Mutating a minibinder against a glyoxalase-like protein

The target is a glyoxalase-like domain-containing protein from Alphaproteobacteria.

Target sequence: MTQDVHDQVALYISRTRYPFPGQQDWPEGYYAICNTLEPKRGIETPDGGIHYPDIIIVSPRDEVREVGEVEMTIDPSRIPLLRLGSETSDDRTPTKVRHFFLYVPMGLEAEAKAMLEEAGISYAGVRGFEQTEAGFRIVPYHTAGDPYDHQVTEPGLV

Starting minibinder, the first template: SEEEYIAYYKLQNAIAIQIRKLAKLDPELAYEIANEFGTGEYTVEDLEQLLAEVRAIVAAARQ

Modelled complex:
């Protein structure tokens, strides 16, 4: 696993991620921050430090809407930080599912999902990624929650 | 500053909006631009230029 691939796929996701599955346009005034490019928006940890989730989508009111994390491996020691990201993300949908997405290399998706569920971490999706010649391919593996918010296939950008 | 990085990311969002408009008109070109944008390194000036370019491409595709 290399840090360059981690940072590059996080950047790719932040620039190409459709904020709400099923919407044709990105809502005006929303924006996605990629903390791997430069740390800009952090979350205070219980021990007094700061965690910078890889991807944060912010509403026009400066509210955290969505948190995304890229994990190159399945590492249970990361669970406290993943939980913190989930707890920071928005749950203002009928299903109350947190707008938290976990991105892992293709082949690790089932294990990633199992880790989140065993830890009781609320999440909207688990997605696989792979590097391509032109960039990256991001493939939904499992989507939880409200069909409006977290479903699935981005038309026209695949 | 906070204002500076917010401006950067709002330009990024504006570009993403234009790419999605292009995707409805010319999906192959939109995909090519999205991959270049998604992997490139950009200053604020670069983003301003890219936004102008994609807007022009969208306008031309509507003709």
């Amino acid at each position: 696993m290399t840090q360059d691939v981690h940072d590059q796929v996080a950047l790719y996701i932040s620039r190409t991620r459709y904020p709400f599955p099923g919407q044709q346009d990105w809502p005006e005034g929303y924006y996605a921050i990629c903390n791997t490019l430069e740390p800009k928006r952090g979350i205070e940890t219980p021990d007094g430090g700061i965690h910078y989730p890889d991807i944060i989508i912010v509403s026009p009111r400066d509210e955290v809407r969505e948190v995304g994390e890229v994990e190159m491996t399945i590492d249970p020691s990361r669970i406290p930080l993943l939980r913190l990201g989930s707890e920071t993300s928005d749950d203002r949908t009928p299903t109350k599912v947190r707008h938290f997405f976990l991105y892992v290399p293709m082949g690790l998706e089932a294990e990633a999902k199992a880790m989140l569920e065993e830890a009781g971490i609320s999440y909207a999706g688990v997605r696989g990624f792979e590097q391509t010649e032109a960039g990256f391919r991001i493939v939904p593996y499992h989507t939880a929650g409200d069909p409006y918010d977290h479903q699935v296939t981005e038309p026209g950008l695949v | 500053s906070e204002e500076e990085y917010i401006a950067y990311y709002k330009l990024q969002n504006a570009i993403a909006i234009q790419i999605r408009k292009l995707a409805k008109l010319d999906p192959e070109l939109a995909y090519e631009i999205a991959n270049e944008f998604g992997t490139g390194e950009y200053t604020v000036e670069d983003l301003e230029q890219l936004l102008a370019e994609v807007r022009a491409i969208v306008a031309a595709a509507r003709q």

Every structure and binding effect described here is computed, not measured.

What happens if the binder takes Lys24 to His and Tyr42 to Glu? Lys24, in helix 1, has no lasting contact with the target, while the loop residue Tyr42 grazes target Arg15. Predicted binding is far weaker, and the mutant cannot be placed reliably on the target. Glutamate might seem a natural partner for arginine, but the aromatic ring may matter more here, although either mutation could be responsible.

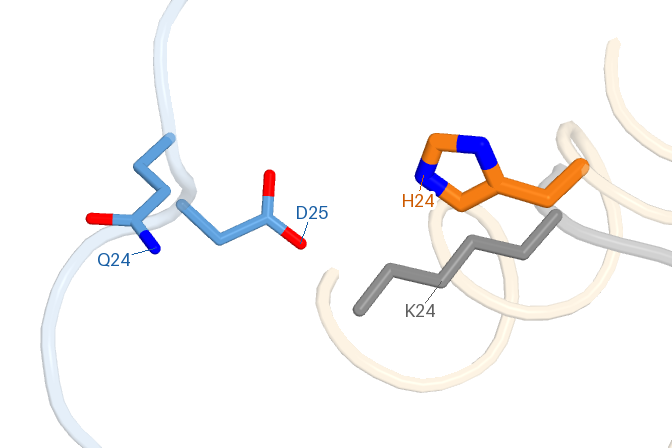
Binder Lys24 to His near target Gln24 and Asp25, with the old side chain in gray, the new one in orange and target residues in blue. Here and below, any dashes link polar atoms that lie close in one sampled model; only those that persist from model to model count as bonds in the text.

How does the binder fare with Ile19 to Trp and Phe37 to Tyr? Ile19, in helix 1, brushes target Leu157. Phe37, in helix 2, rests against target Arg15 and hydrogen bonds to it through its own backbone. The pair is expected to reduce affinity. No dependable complex emerges, so crowding by the larger side chains is only a guess.

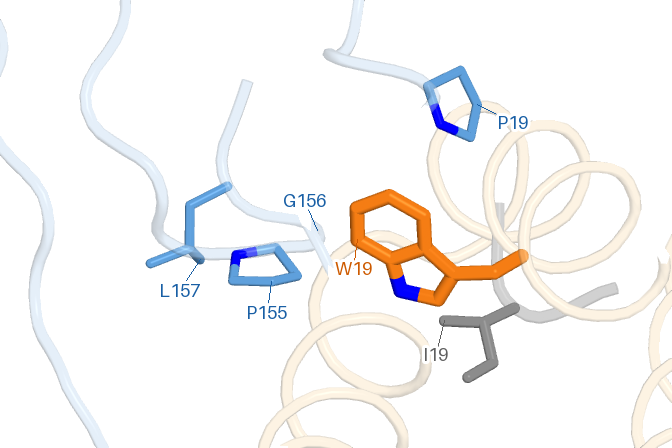
Binder Ile19 to Trp, with target Pro19, Pro155 and Leu157.

What about Tyr8 to Trp with Pro27 to Leu? Tyr8, in helix 1, hydrogen bonds to target Arg15 and leans on target Leu37, whereas Pro27, in helix 2, has no regular partner. This mutant is predicted to bind worse, and its position is uncertain. Tryptophan lacks tyrosine's hydroxyl, so it may forfeit the bond to the arginine.

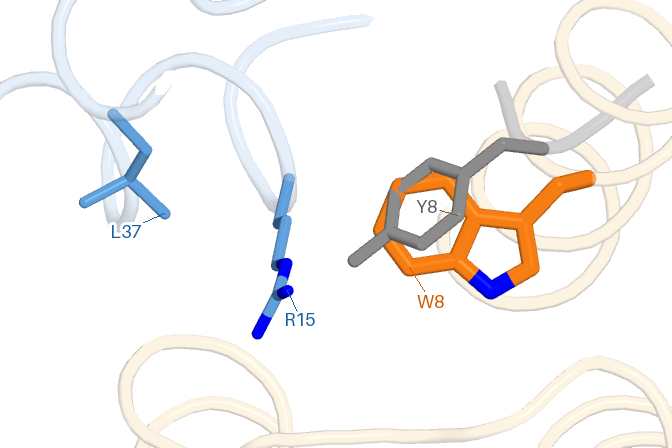
Binder Tyr8 to Trp beside target Arg15 and Leu37.

What do Ala16 to Leu, Asn35 to Trp and Gly40 to Asn do together? Ala16, in helix 1, skims target Arg15, and the backbone of loop residue Gly40 hydrogen bonds to that arginine. Asn35, in helix 2, hydrogen bonds to target Tyr12 and touches target Ala134. The predicted effect is strongly negative, with no clear binding geometry. Tryptophan may not fit the asparagine's polar niche, and the loop may need a backbone shape that glycine adopts most easily.

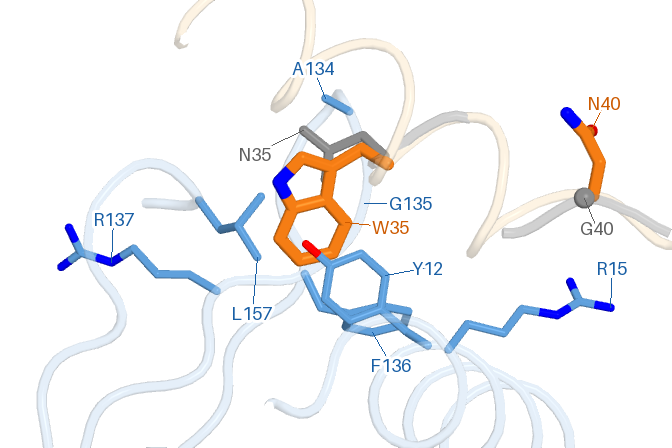
Binder Asn35 to Trp and Gly40 to Asn, overlaid on the template's pose near target Tyr12, Arg15 and Ala134.

How does helix 1 respond to Tyr9 to His, Asn13 to Ser and Arg20 to Gly? Tyr9 lies along the target strand at Tyr31, Ala32 and Ile33, bonding to the backbone of Cys34. Asn13 touches target Trp26, Tyr30 and Tyr31 and bonds to the Tyr30 backbone, while Arg20 makes only glancing contacts. Predicted binding is about the same, so the template stays. His9 reproduces the tyrosine's contacts, Ser13 touches target Tyr31 and bonds to the Ala32 backbone, and Gly20 has no lasting partner. Binder Tyr5 also gains a bond to the backbone of target Glu38. The strand seems to accept other side chains that can hydrogen bond to it, though gains and losses may cancel.

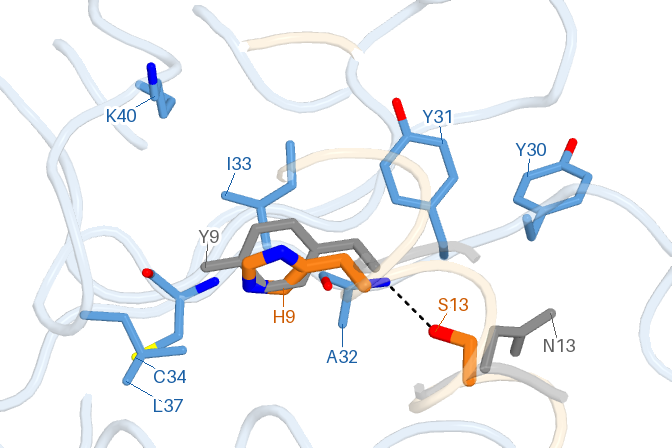
Binder Tyr9 to His and Asn13 to Ser along target Tyr30 through Cys34.

What comes of Arg20 to Phe, Asn35 to His and Thr39 to Asn? Arg20 brushes target Thr16, Arg17, Pro19 and Leu157, and Asn35 holds target Tyr12. Thr39, in helix 2, lightly touches target Tyr12, Arg15, Ala134 and Gly135. The combination is expected to hurt. Its contacts cannot be trusted, but disturbing the bond to target Tyr12 is one plausible cost.

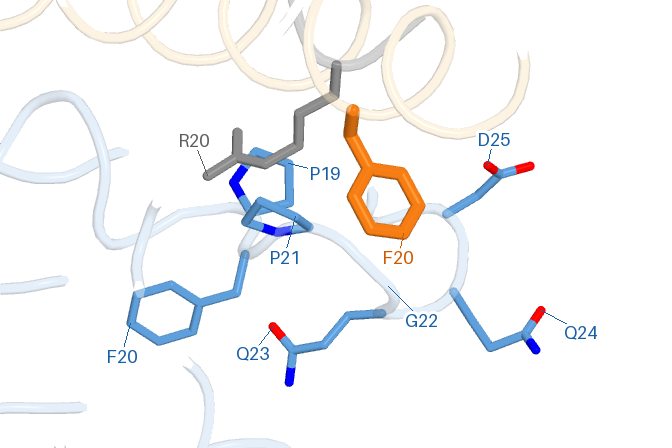
Binder Arg20 to Phe by the target loop from Pro19 through Asp25.

And Ala23 to Met with Gly40 to Asp? Ala23, in helix 1, makes no consistent contact, while Gly40 offers its backbone to target Arg15. Predicted binding is weaker, and the binder finds no convincing placement. Aspartate could attract the arginine, but that may not make up for losing glycine's flexibility.

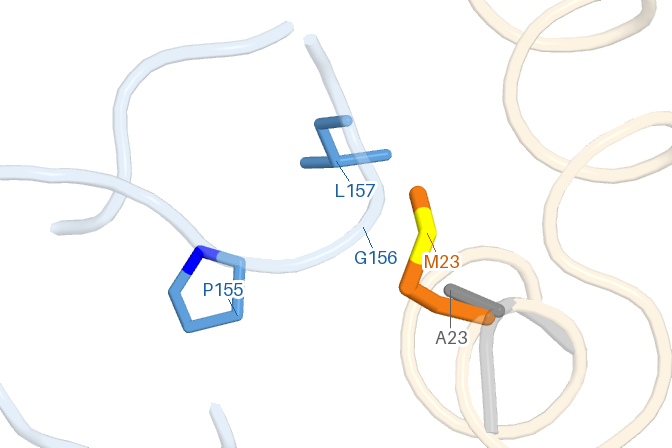
Binder Ala23 to Met, overlaid on the template's pose near target Pro155, Gly156 and Leu157.

What if Asn35 to Arg accompanies Arg20 to Phe and Thr39 to Asn? Again, Asn35 engages target Tyr12 and Ala134, and the other two residues only skim the surface. This version is predicted to bind worse than the template, with its geometry unresolved. Arginine, like histidine, may be a poor substitute for a compact amide, though the two shared mutations could equally explain both results.

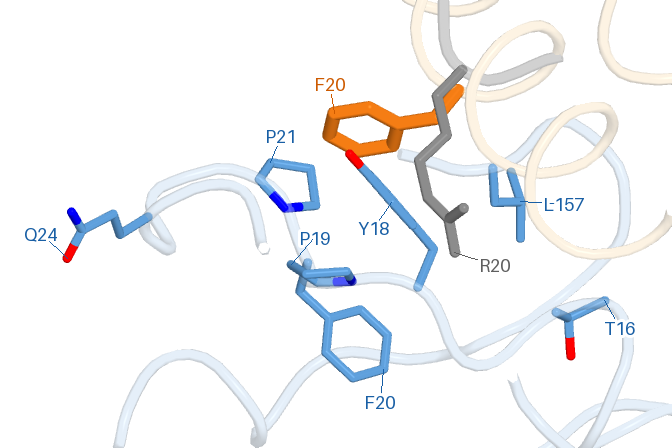
Binder Arg20 to Phe, with target Thr16, Tyr18, Pro19 and Phe20.

What does Tyr42 to Phe do alone? The loop tyrosine makes only faint contact with target Arg15. The mutation is expected to enhance affinity, and this mutant becomes the template. Phe42 now sits against the arginine. Aromatic rings pair well with arginine's flat, positively charged tip, and removing the hydroxyl probably lets this ring settle closer.

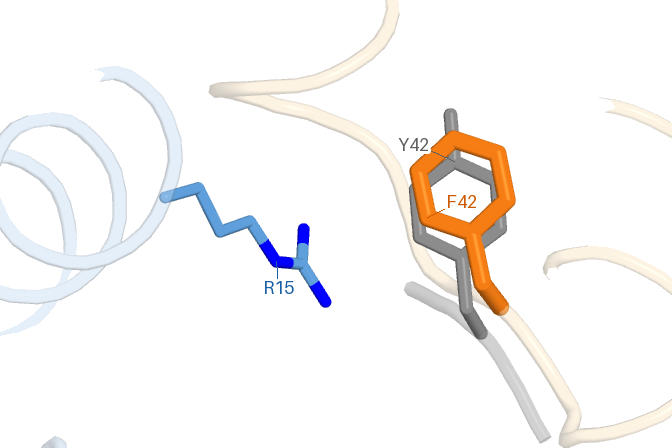
Binder Tyr42 to Phe next to target Arg15.

How does this template take Arg20 to Met, Asn35 to His and Gly40 to Lys? Arg20 now bonds to the backbone of target Thr16 and touches target Pro19, Asp25 and the like-charged Arg17. Asn35 still bonds to target Tyr12, and Gly40 to target Arg15. The predicted effect is negative, and no reliable arrangement appears. Any relief from charge repulsion at position 20 may be outweighed by disturbed hydrogen bonds and a lysine placed near target Arg15.

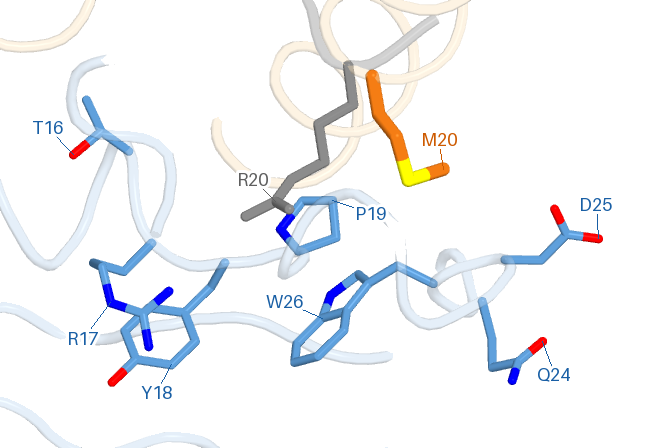
Binder Arg20 to Met among target Thr16, Arg17, Pro19 and Asp25.

What follows from Ile6 to Met, Tyr8 to His and Phe42 to Trp? Ile6, in helix 1, rests on target Tyr31, while Tyr8 bonds to target Arg15 and Phe42 lies against it. These mutations are expected to reduce affinity. The complex is too uncertain to read, but changing both rings may spoil the fit around the arginine.

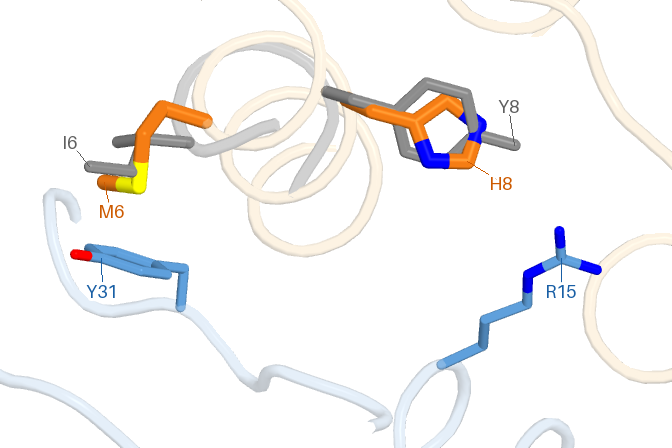
Binder Ile6 to Met and Tyr8 to His, overlaid on the template's pose with target Arg15 and Tyr31.

What about Asn13 to Gln with Arg20 to His? Asn13 touches target Tyr30 and Tyr31 and bonds to the Tyr30 backbone. Arg20 bonds to target Thr16 but sits close to target Arg17. The mutant is predicted to bind better and takes over as the template. Gln13 keeps the contact with target Tyr31 and His20 the one with target Pro19, yet the backbone bonds disappear. Removing a positive charge beside target Arg17 may help, but the contacts do not fully explain the gain.

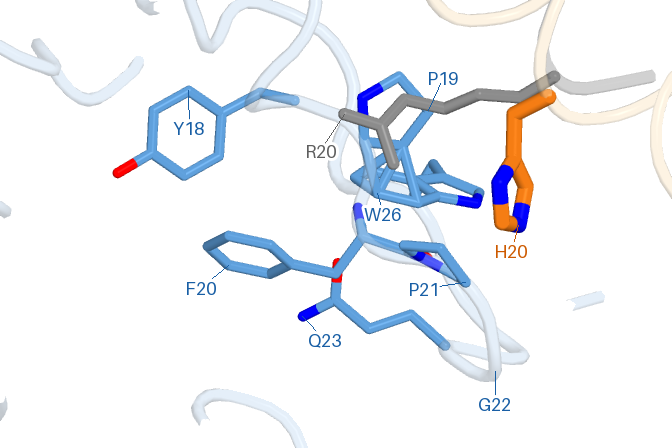
Binder Arg20 to His, with target Tyr18 through Gln23 and Trp26.

What happens with His20 to Phe alone? The histidine rests on target Pro19. Predicted binding is essentially unchanged, so the template keeps histidine. The new ring touches both Pro19 and Phe20 of the target, which suggests that extra hydrophobic contact buys little at this loop.

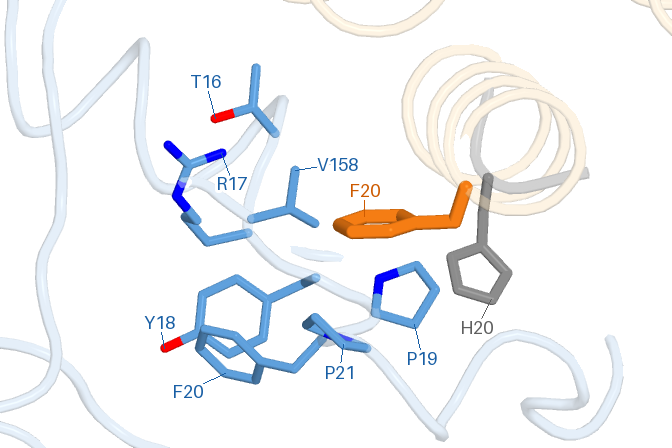
Binder His20 to Phe near target Thr16 through Pro21.

How do Tyr5 to Phe, Pro27 to Leu and Phe37 to Leu play out? In this template Tyr5, in helix 1, touches target Lys40 and bonds to its backbone, Pro27 grazes target Pro155, and Phe37 holds target Arg15. The set is expected to hurt. Phe5 touches target Ile33 and Lys40 but has no hydroxyl for the bond, Leu27 lacks a stable contact, and Leu37 preserves the interactions with the arginine. Elsewhere, binder Tyr9 loses its bond to target Cys34, and binder Phe42 comes away from target Arg15. A small shift across the interface may be the cause.

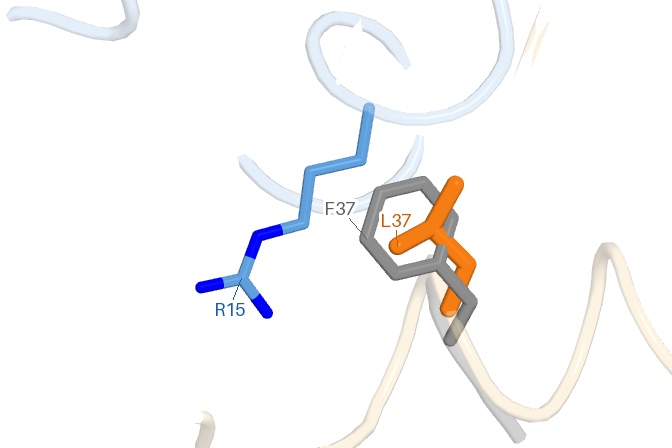
Binder Phe37 to Leu beside target Arg15.

What do Ile17 to Asn, His20 to Asn and Tyr31 to Glu do to the binder? Ile17 and His20, in helix 1, both lean on target Pro19, and the binder's Tyr31, in helix 2, touches target Pro155. Predicted binding is far stronger, making this the new template. Asn17 touches target Asp25 and bonds to the backbone of target Trp26. Asn20 stays on target Pro19 while bonding to target Asp25 and the backbones of Gly22 and Gln23. Glu31 has no persistent partner. Binder Gln13 also gains a bond to the backbone of target Tyr18, and binder Lys21 forms a salt bridge with target Asp25. Short amides both donate and accept hydrogen bonds, which probably suits this loop's exposed backbone, although no single mutation can be credited.

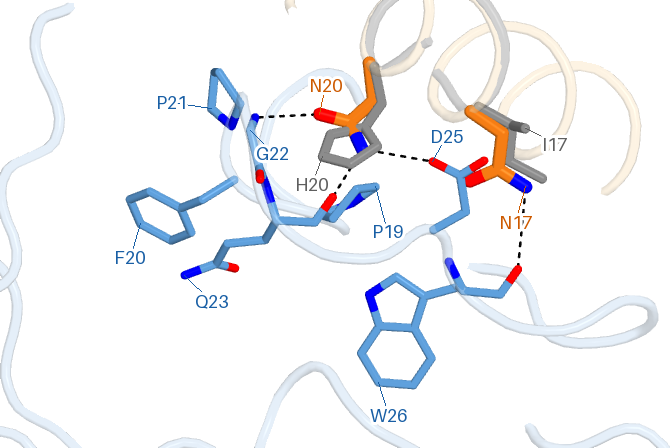
Binder His20 to Asn and Ile17 to Asn, with target Pro19, Gly22, Gln23, Asp25 and Trp26.

And what of Asn17 to Tyr with Gly38 to Val? Asn17 engages target Asp25 and Trp26, while Gly38, in helix 2, skims target Leu11, Tyr12, Arg15 and Thr16. The mutant is predicted to bind far worse, with no trustworthy placement. Tyrosine may break the polar network at the target loop, and valine may crowd the target helix.

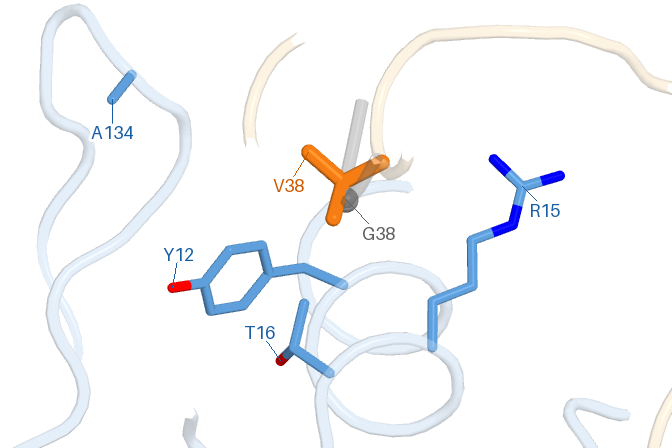
Binder Gly38 to Val near target Tyr12, Arg15, Thr16 and Ala134.

The best design overall carries Asn13 to Gln, Ile17 to Asn, Arg20 to Asn, Tyr31 to Glu and Tyr42 to Phe. It is predicted to bind far better than the start, and its interface is modelled with confidence.

Final sequence: SEEEYIAYYKLQQAIANQINKLAKLDPELAEEIANEFGTGEFTVEDLEQLLAEVRAIVAAARQ

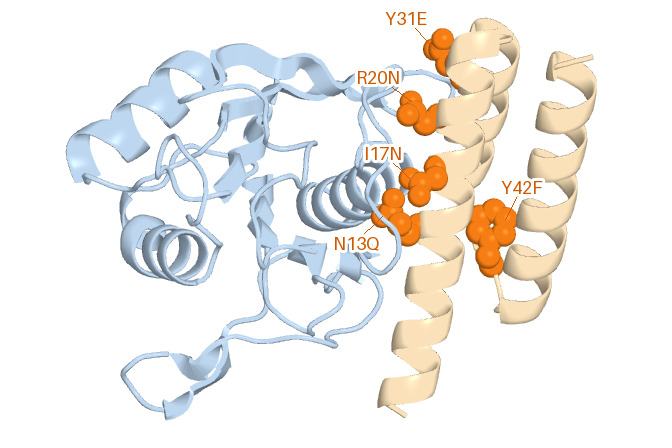
The whole final complex, with the target in pale blue, the binder in pale orange and side chains that differ from the start as orange spheres.

So what does this target want? The predictions favor a binder that surrounds target Arg15, with hydrogen bonds from Tyr8, Gln12 and the backbones of Phe37 and Gly40, and with Phe37 and Phe42 lying against it. Phenylalanine at 42 is the only gain traced to a single mutation. Nearby, the compact amide of binder Asn35 bonds to target Tyr12. Binder Ile6, Tyr9, Lys10 and Gln13 cover the target strand around Tyr31, where position 9 appears to suit a ring that can also hydrogen bond.

At the target loop from Tyr18 through Trp26, the predictions favor short polar side chains at binder positions 17 and 20, with Lys21 facing target Asp25. They lean against replacing binder Gly38, Gly40 or Asn35, swapping the rings at 8 and 37, or putting glutamate or tryptophan at 42. Those cautions all come from mutants with several mutations, so the blame for any one position remains tentative.